# Minibinder substitutions against YtrA

The target is YtrA, a helix-turn-helix (HTH) type transcriptional repressor from Bacillota.

Target sequence: MKLPIRVSEESREPIYHQIESQIKALIVGGQLSPGTSLPSIRALATELGCSVITTRRAYQNLEIKGFIKTAQGKGTFVREVEDTVQKETKHKAAYDAFRKAISQAEQLGCSREEMQMIFQQLMKEGK

Starting minibinder, 76 residues: MNLYERLKSRVADILFKYKNASVQEQIRQLEKFGHRVMDGGYAGAGLSEEEQKQLKQFKKVYDSEFEKLFDKLENQ

The predicted pose of the binder on its target:
């Protein structure tokens, strides 16, 4: 299959990072379902015009992070990310972002009631 | 110089130019060069059979340089 990804030599990000980031986004965004077969490292390198070593590094990083797996003699496939792990990761990131925002507002003298009012207004605007 | 020797010389020049840069920057610069060579430059140029063999030979050297750089990155 062809992956809908592109690499740019003009980016400040190394190509193996660009490949890794785009495949991760496709997986998390649901465009690549669990069990989807990915191109071989050689096929992807040919398609993108980069070294086999670059695509191997991108796949290794994705596998270490749990987004893909290599099945012996069968190729490389998208892993199912457990809903609990995905939810926990999202929850922790959101918790940390809100904690930081609350701390900054406290330094400005905002009360908890003021923060609640501001939050409700922001939620209405973001919709 | 033939195609292989020219491309190999260009890789050596890049690695020398960026020898004091971070390993990630050296990787980025080598990726930039290789992408131009493999995606559009020489691949689309109507190479002779001899030049195609030289490009294949170059790819082996090019991949070897990447392996060295990625090994360095892991050992930082």
């Amino acid at each position: 299959m062809k992956l809908p990804i592109r690499v740019s030599e003009e980016s400040r990000e190394p190509i193996y990072h660009q490949i890794e980031s785009q495949i991760k986004a496709l997986i998390v965004g649901g465009q690549l379902s669990p069990g989807t077969s990915l191109p071989s490292i050689r096929a992807l390198a040919t398609e993108l015009g980069c070294s086999v070593i670059t695509t191997r590094r991108a796949y290794q990083n994705l596998e270490i992070k749990g987004f893909i797996k290599t099945a012996q003699g069968k190729g490389t496939f998208v892993r199912e990310v457990e809903d609990t792990v995905q939810k926990e990761t999202k929850h922790k990131a959101a918790y940390d972002a809100f904690r930081k925002a609350i701390s900054q507002a406290e330094q400005l003298g905002c009360s908890r009631e003021e923060m609640q009012m501001i939050f409700q207004q922001l939620m209405k605007e973001g919709k | 110089m033939n195609l292989y020797e020219r491309l190999k010389s260009r890789v050596a020049d890049i690695l020398f130019k960026y020898k004091n840069a971070s390993v990630q920057e050296q990787i980025r610069q080598l990726e930039k060069f290789g992408h131009r060579v493999m995606d559009g430059g020489y691949a689309g140029a109507g190479l002779s059979e001899e030049e195609q063999k030289q490009l294949k030979q170059f790819k082996k050297v090019y991949d070897s340089e990447f392996e060295k750089l990625f090994d360095k990155l892991e050992n930082q």

The site spans two stretches of the target. In one, a loop carrying E9 and P14 leads into a helix bearing I15 and Y16. In the other, a loop from G49 to S51 leads into a helix bearing I53, T54, R56 and R57. The binder meets them with its second and third helices.

All complexes described here are computed models, and the binding outcomes are predictions drawn from them, not measurements. Each candidate is made from, and compared with, the best design so far, called the working design.

## 1. I27M

With the starting design as the baseline, I27M lowers predicted affinity for the target. Binder I27, on helix 2, rests against the ring of target Y16, whereas the methionine variant has no reliably modelled binding position. A compact, branched side chain may fit this ring better than a longer, flexible one. I27 stays.

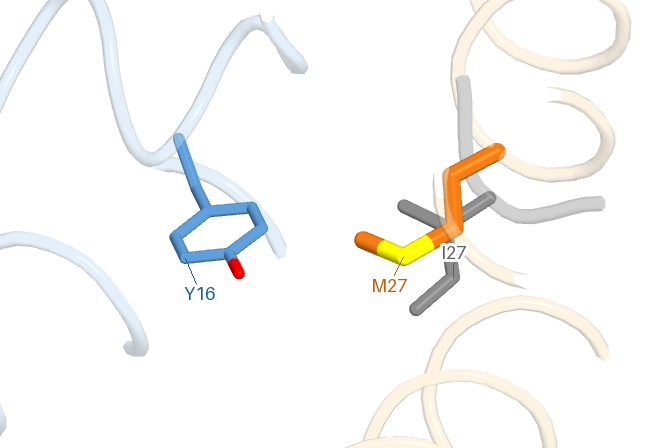
I27M beside target Y16, with the old side chain in gray, the new one in orange and the target residue in blue. In every panel, a dashed line is a polar contact in that particular model; some don't hold up in repeat predictions, and the text doesn't count them.

## 2. E31F

In predicted binding, the E31F variant is impaired. Binder E31, on helix 2, lies against target P14 and I15 and hydrogen bonds to T54 and the backbone of I15 and Y16. Phenylalanine is bulkier and cannot form these bonds, which may be why the variant's placement on the target is uncertain. The substitution is dropped.

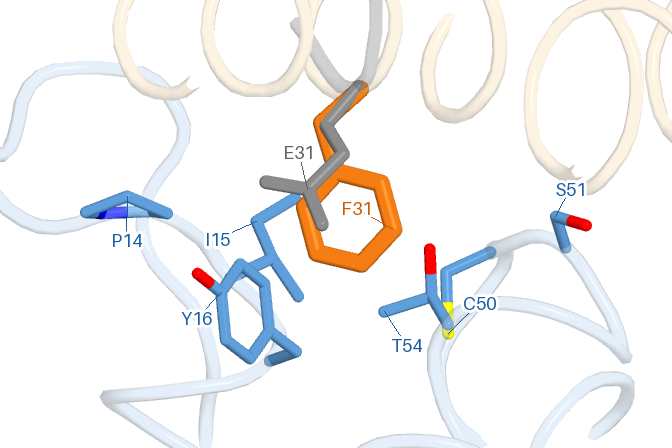
E31F laid onto the earlier design's pose, among target P14, I15, Y16, C50, S51 and T54.

## 3. R36Q

R36Q, compared with the working design, is predicted to leave affinity about the same. Binder R36, on helix 2, contacts target E9, which the shorter, neutral glutamine only grazes. That contact appears to contribute little at this stage. The working design keeps R36.

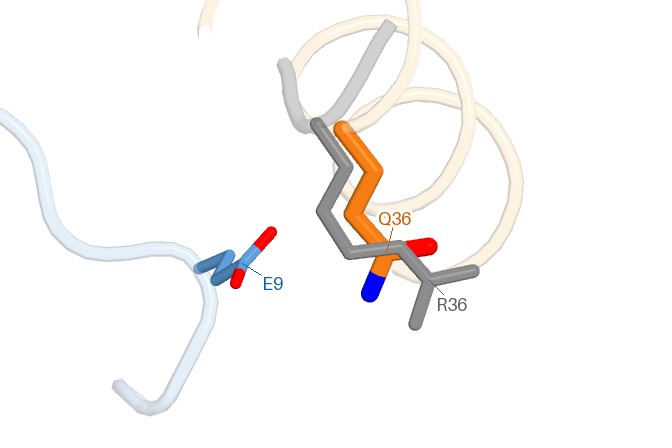
R36Q next to target E9.

## 4. Q24E

Against the working design, Q24E raises predicted affinity. Binder Q24, on helix 2, only skims target P14, Y16 and H17. Glutamate settles against P14 and hydrogen bonds to Y16 and H17. Further along the helix, binder H35 gains contact with target V7 and loses it with G49.

Glutamate is about the size of glutamine, but its charged end is a stronger hydrogen bond acceptor, which plausibly turns a loose approach into an anchor. Q24E is carried forward.

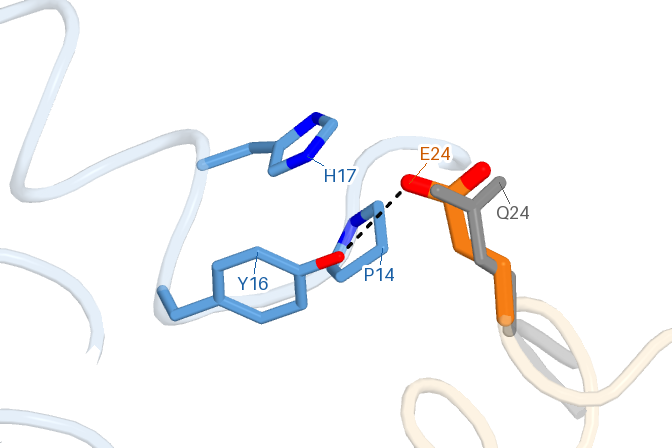
Q24E with target P14, Y16 and H17.

## 5. E31A

Modelled binding is severely impaired in the E31A variant. Alanine has neither the reach nor the oxygen atoms that let binder E31 bond to target T54 and the backbone of I15 and Y16, and no dependable complex emerges. Since a small residue fails here as well as a large one, crowding alone is an unlikely explanation. E31 is retained.

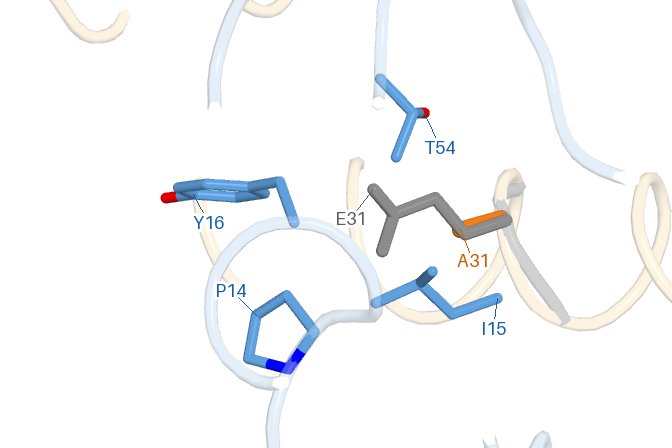
E31A superimposed on the earlier design's pose, with target P14, I15, Y16 and T54.

## 6. E74D

E74D is predicted to enhance affinity greatly over the working design. Binder E74, on helix 3, both lies against target R57 and forms a salt bridge with it. Aspartate, one methylene shorter, keeps the salt bridge without the packing.

The shorter side chain may hold the charge pair at less cost in flexibility, but the contacts do not explain so large a gain. E74D joins Q24E in the working design.

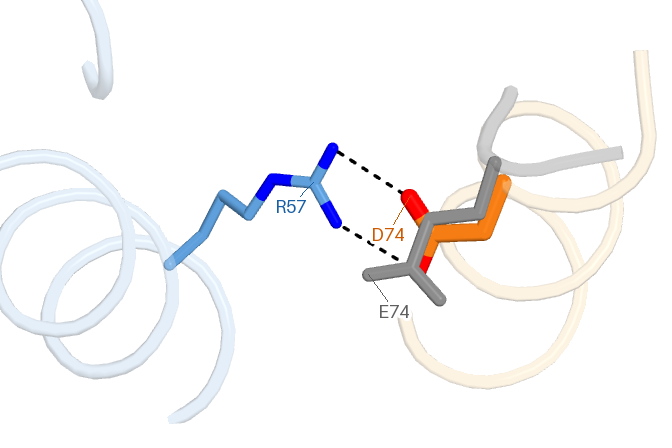
E74D beside target R57.

## 7. E31D

Relative to the working design, E31D sharply lowers predicted affinity, and the variant cannot be placed on the target with any certainty. Aspartate keeps the charge of binder E31 but probably falls short of target T54 and the backbone of I15 and Y16. The same shortening that suits binder position 74 is costly here, perhaps because a backbone cannot adjust as an arginine side chain can. E31 stays.

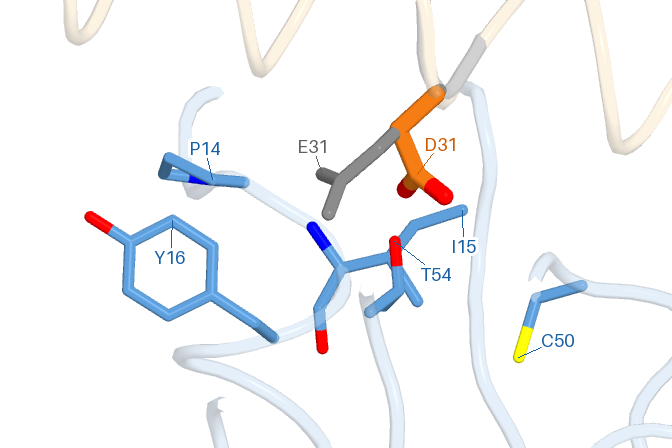
E31D laid onto the earlier design's pose, near target P14, I15, Y16, C50 and T54.

## 8. E31L

The E31L variant is strongly impaired in computed binding. Leucine could in principle cover target P14 and I15 as binder E31 does, but its side chain offers no hydrogen bonds, and the modelled complex is unreliable.

Target I15 and Y16 begin a helix, where backbone NH groups typically lack partners. The results at this position together suggest that glutamate caps those groups, a job needing both its length and its carboxylate. E31L is dropped.

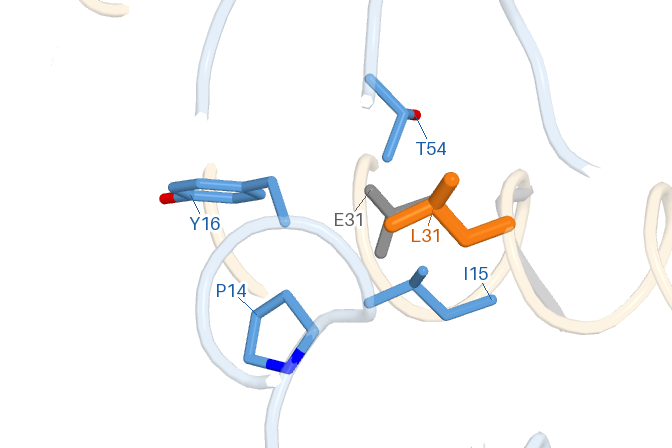
E31L overlaid on the earlier design's pose, with target P14, I15, Y16 and T54.

## 9. F66L

F66L, compared with the working design, is predicted to enhance affinity by a wide margin. Binder F66, on helix 3, touches target S51 and I53, while leucine touches only I53. Meanwhile, binder M38 gains contact with target C50 and S51, and binder E67 loses contact with target I53.

Removing the ring may let helix 2 sit closer to the target loop while leucine preserves the hydrophobic contact. A smaller residue can thus help through its neighbours. F66L is carried forward.

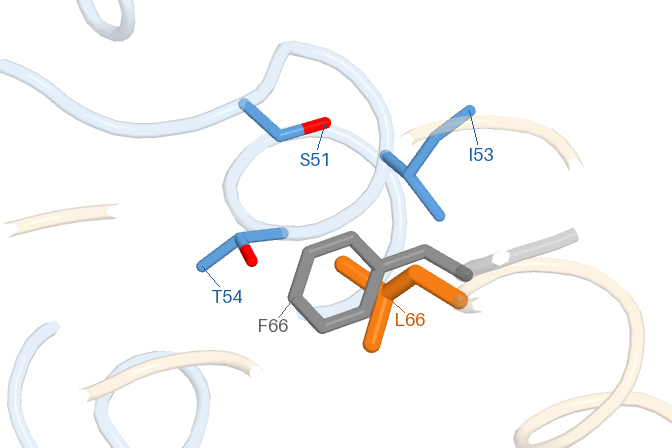
F66L with target S51, I53 and T54.

## 10. K19R

With the working design as the baseline, K19R keeps predicted affinity roughly level. Binder position 19 lies in a loop, where neither lysine nor arginine makes lasting contact with the target. That is consistent with little effect from exchanging one positive residue for another. K19 remains.

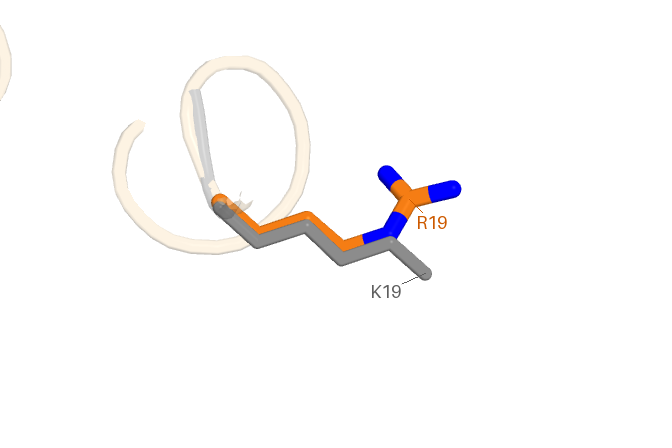
K19R, with no target residue close enough to be drawn.

## 11. K32H

Predicted binding is essentially unchanged in the K32H variant. Binder K32, on helix 2, leans on target E9. Histidine keeps that contact, reaches target I15 and hydrogen bonds to the backbone of E9 and E13. However, binder R36 loses the salt bridge it makes with target E9 in the working design. The gains and the loss may cancel, and K32H is not adopted.

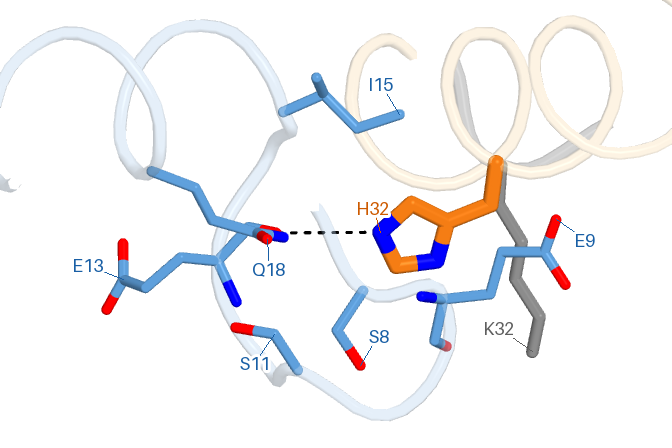
K32H among target S8, E9, S11, E13, I15 and Q18.

## 12. I27Y

I27Y is expected to reduce affinity far below that of the working design. The contact between binder I27 and target Y16 gives way to a complex with no well-defined arrangement. Tyrosine might seem a natural partner for another aromatic ring, but it is probably too large here. Together with I27M, this suggests a space shaped for a compact hydrophobic residue. I27 is kept.

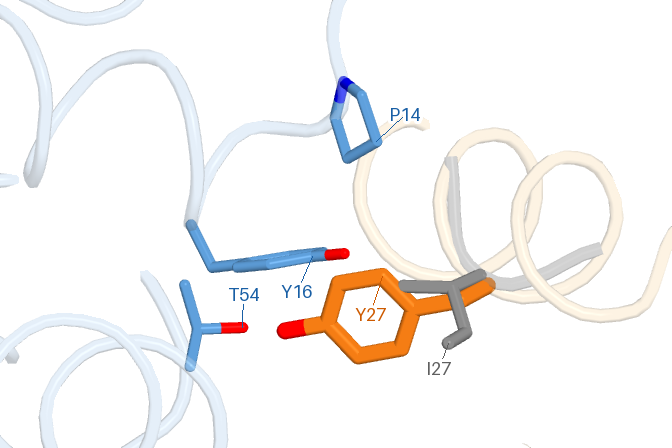
I27Y laid onto the earlier design's pose, with target P14, Y16 and T54.

## 13. F70Q

Against the working design, F70Q lowers computed affinity. Binder F70, on helix 3, nestles among target Y16, I53 and R57, linking both stretches of the site. Glutamine touches and hydrogen bonds to R57 but gives up Y16 and I53. Although binder E67 regains contact with target I53, the new interactions apparently cannot replace the ring's broad nonpolar surface. F70 stays.

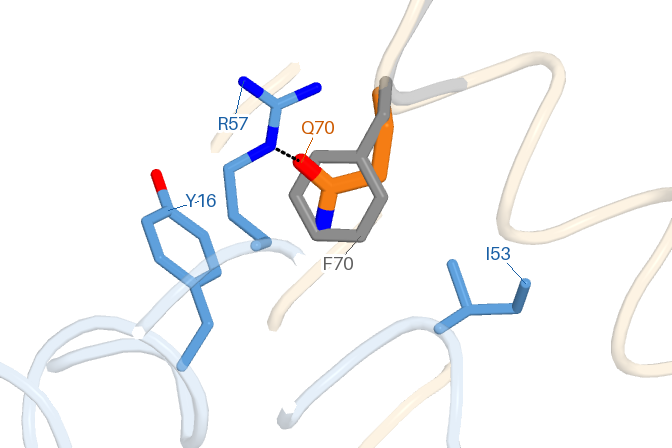
F70Q with target Y16, I53 and R57.

## 14. Y62F

In modelled binding, the Y62F variant is about unchanged. At this position on binder helix 3, either ring lies against target S51, so the tyrosine hydroxyl seems to add little. The working design retains Y62.

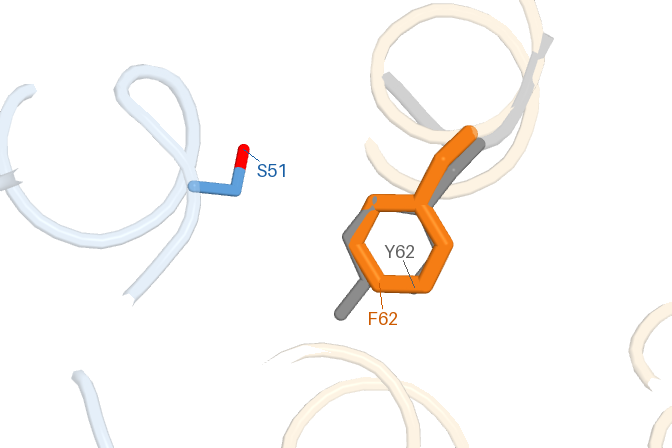
Y62F beside target S51.

## 15. D39I

D39I, compared with the working design, is predicted to roughly preserve affinity. Binder D39, on helix 2, touches target G49, and isoleucine does the same. Glycine has no side chain to complement, which may be why a charged residue and a hydrophobic one serve about equally. D39 remains.

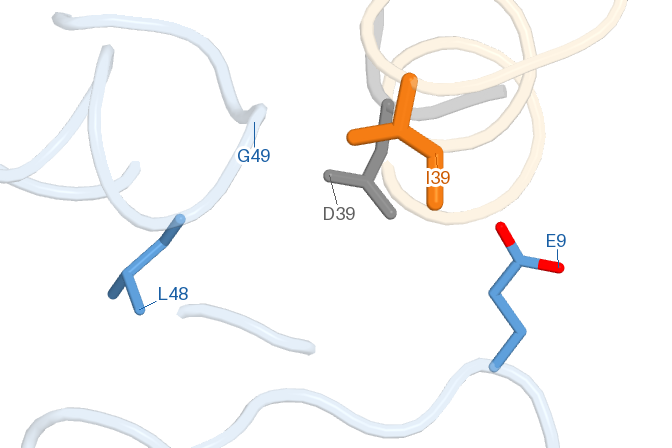
D39I near target E9, L48 and G49.

## 16. K32R

K32R keeps predicted affinity near the working design's baseline. Arginine maintains the contact between binder position 32 and target E9 and adds a hydrogen bond to that residue's backbone. As with histidine, extra bonding to this loop brings no clear benefit, possibly because it only replaces bonds to water. K32 is kept.

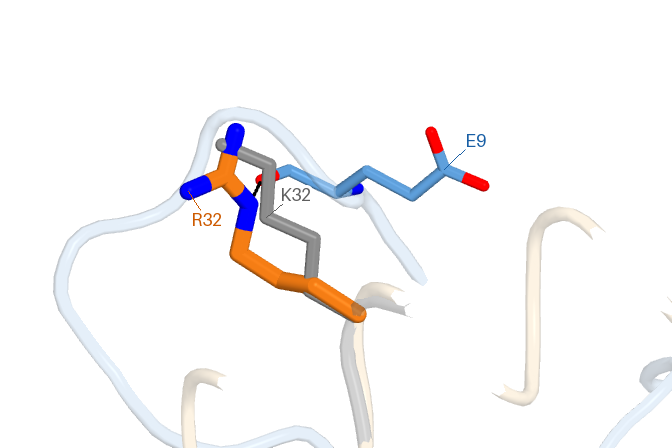
K32R next to target E9.

## The resulting design

The best design overall is candidate 9, which carries Q24E+F66L+E74D and is predicted to bind far more strongly than the start.

Final sequence: MNLYERLKSRVADILFKYKNASVEEQIRQLEKFGHRVMDGGYAGAGLSEEEQKQLKQFKKVYDSELEKLFDKLDNQ

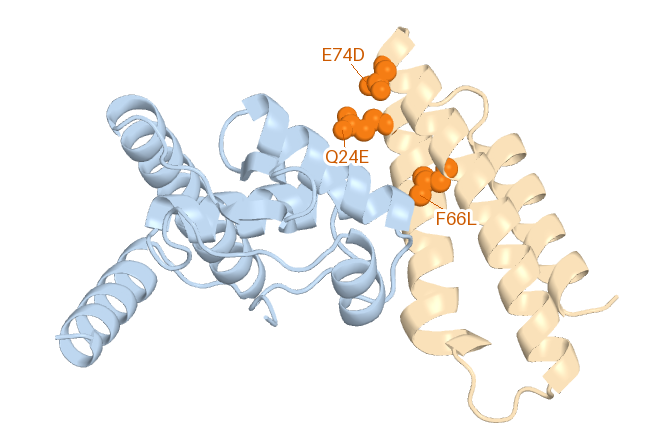
The whole final complex, with the target in pale blue, the binder in pale orange and the side chains of Q24E+F66L+E74D as orange spheres.

## What YtrA wants from a binder

On binder helix 2, the predictions favor glutamate at position 31, bonding to target T54 and the backbone of I15 and Y16, and glutamate at 24, bonding to target Y16 and H17. Between them, they favor a compact isoleucine at 27 against target Y16.

On binder helix 3, they favor leucine over phenylalanine at 66, beside target I53, and a phenylalanine ring at 70, spanning target Y16, I53 and R57. At binder position 74, aspartate is preferred to glutamate as the partner for target R57.

Binder R28, H35, M38, D63 and E67 also line the modelled interface, but their preferences are untested. Positions 19, 32, 36, 39 and 62 tolerate the substitutions tried without clear gain. The predictions argue against shortening or removing the acidic side chain at 31, placing a longer or bulkier residue at 27, and trading the ring at 70 for a polar residue such as glutamine.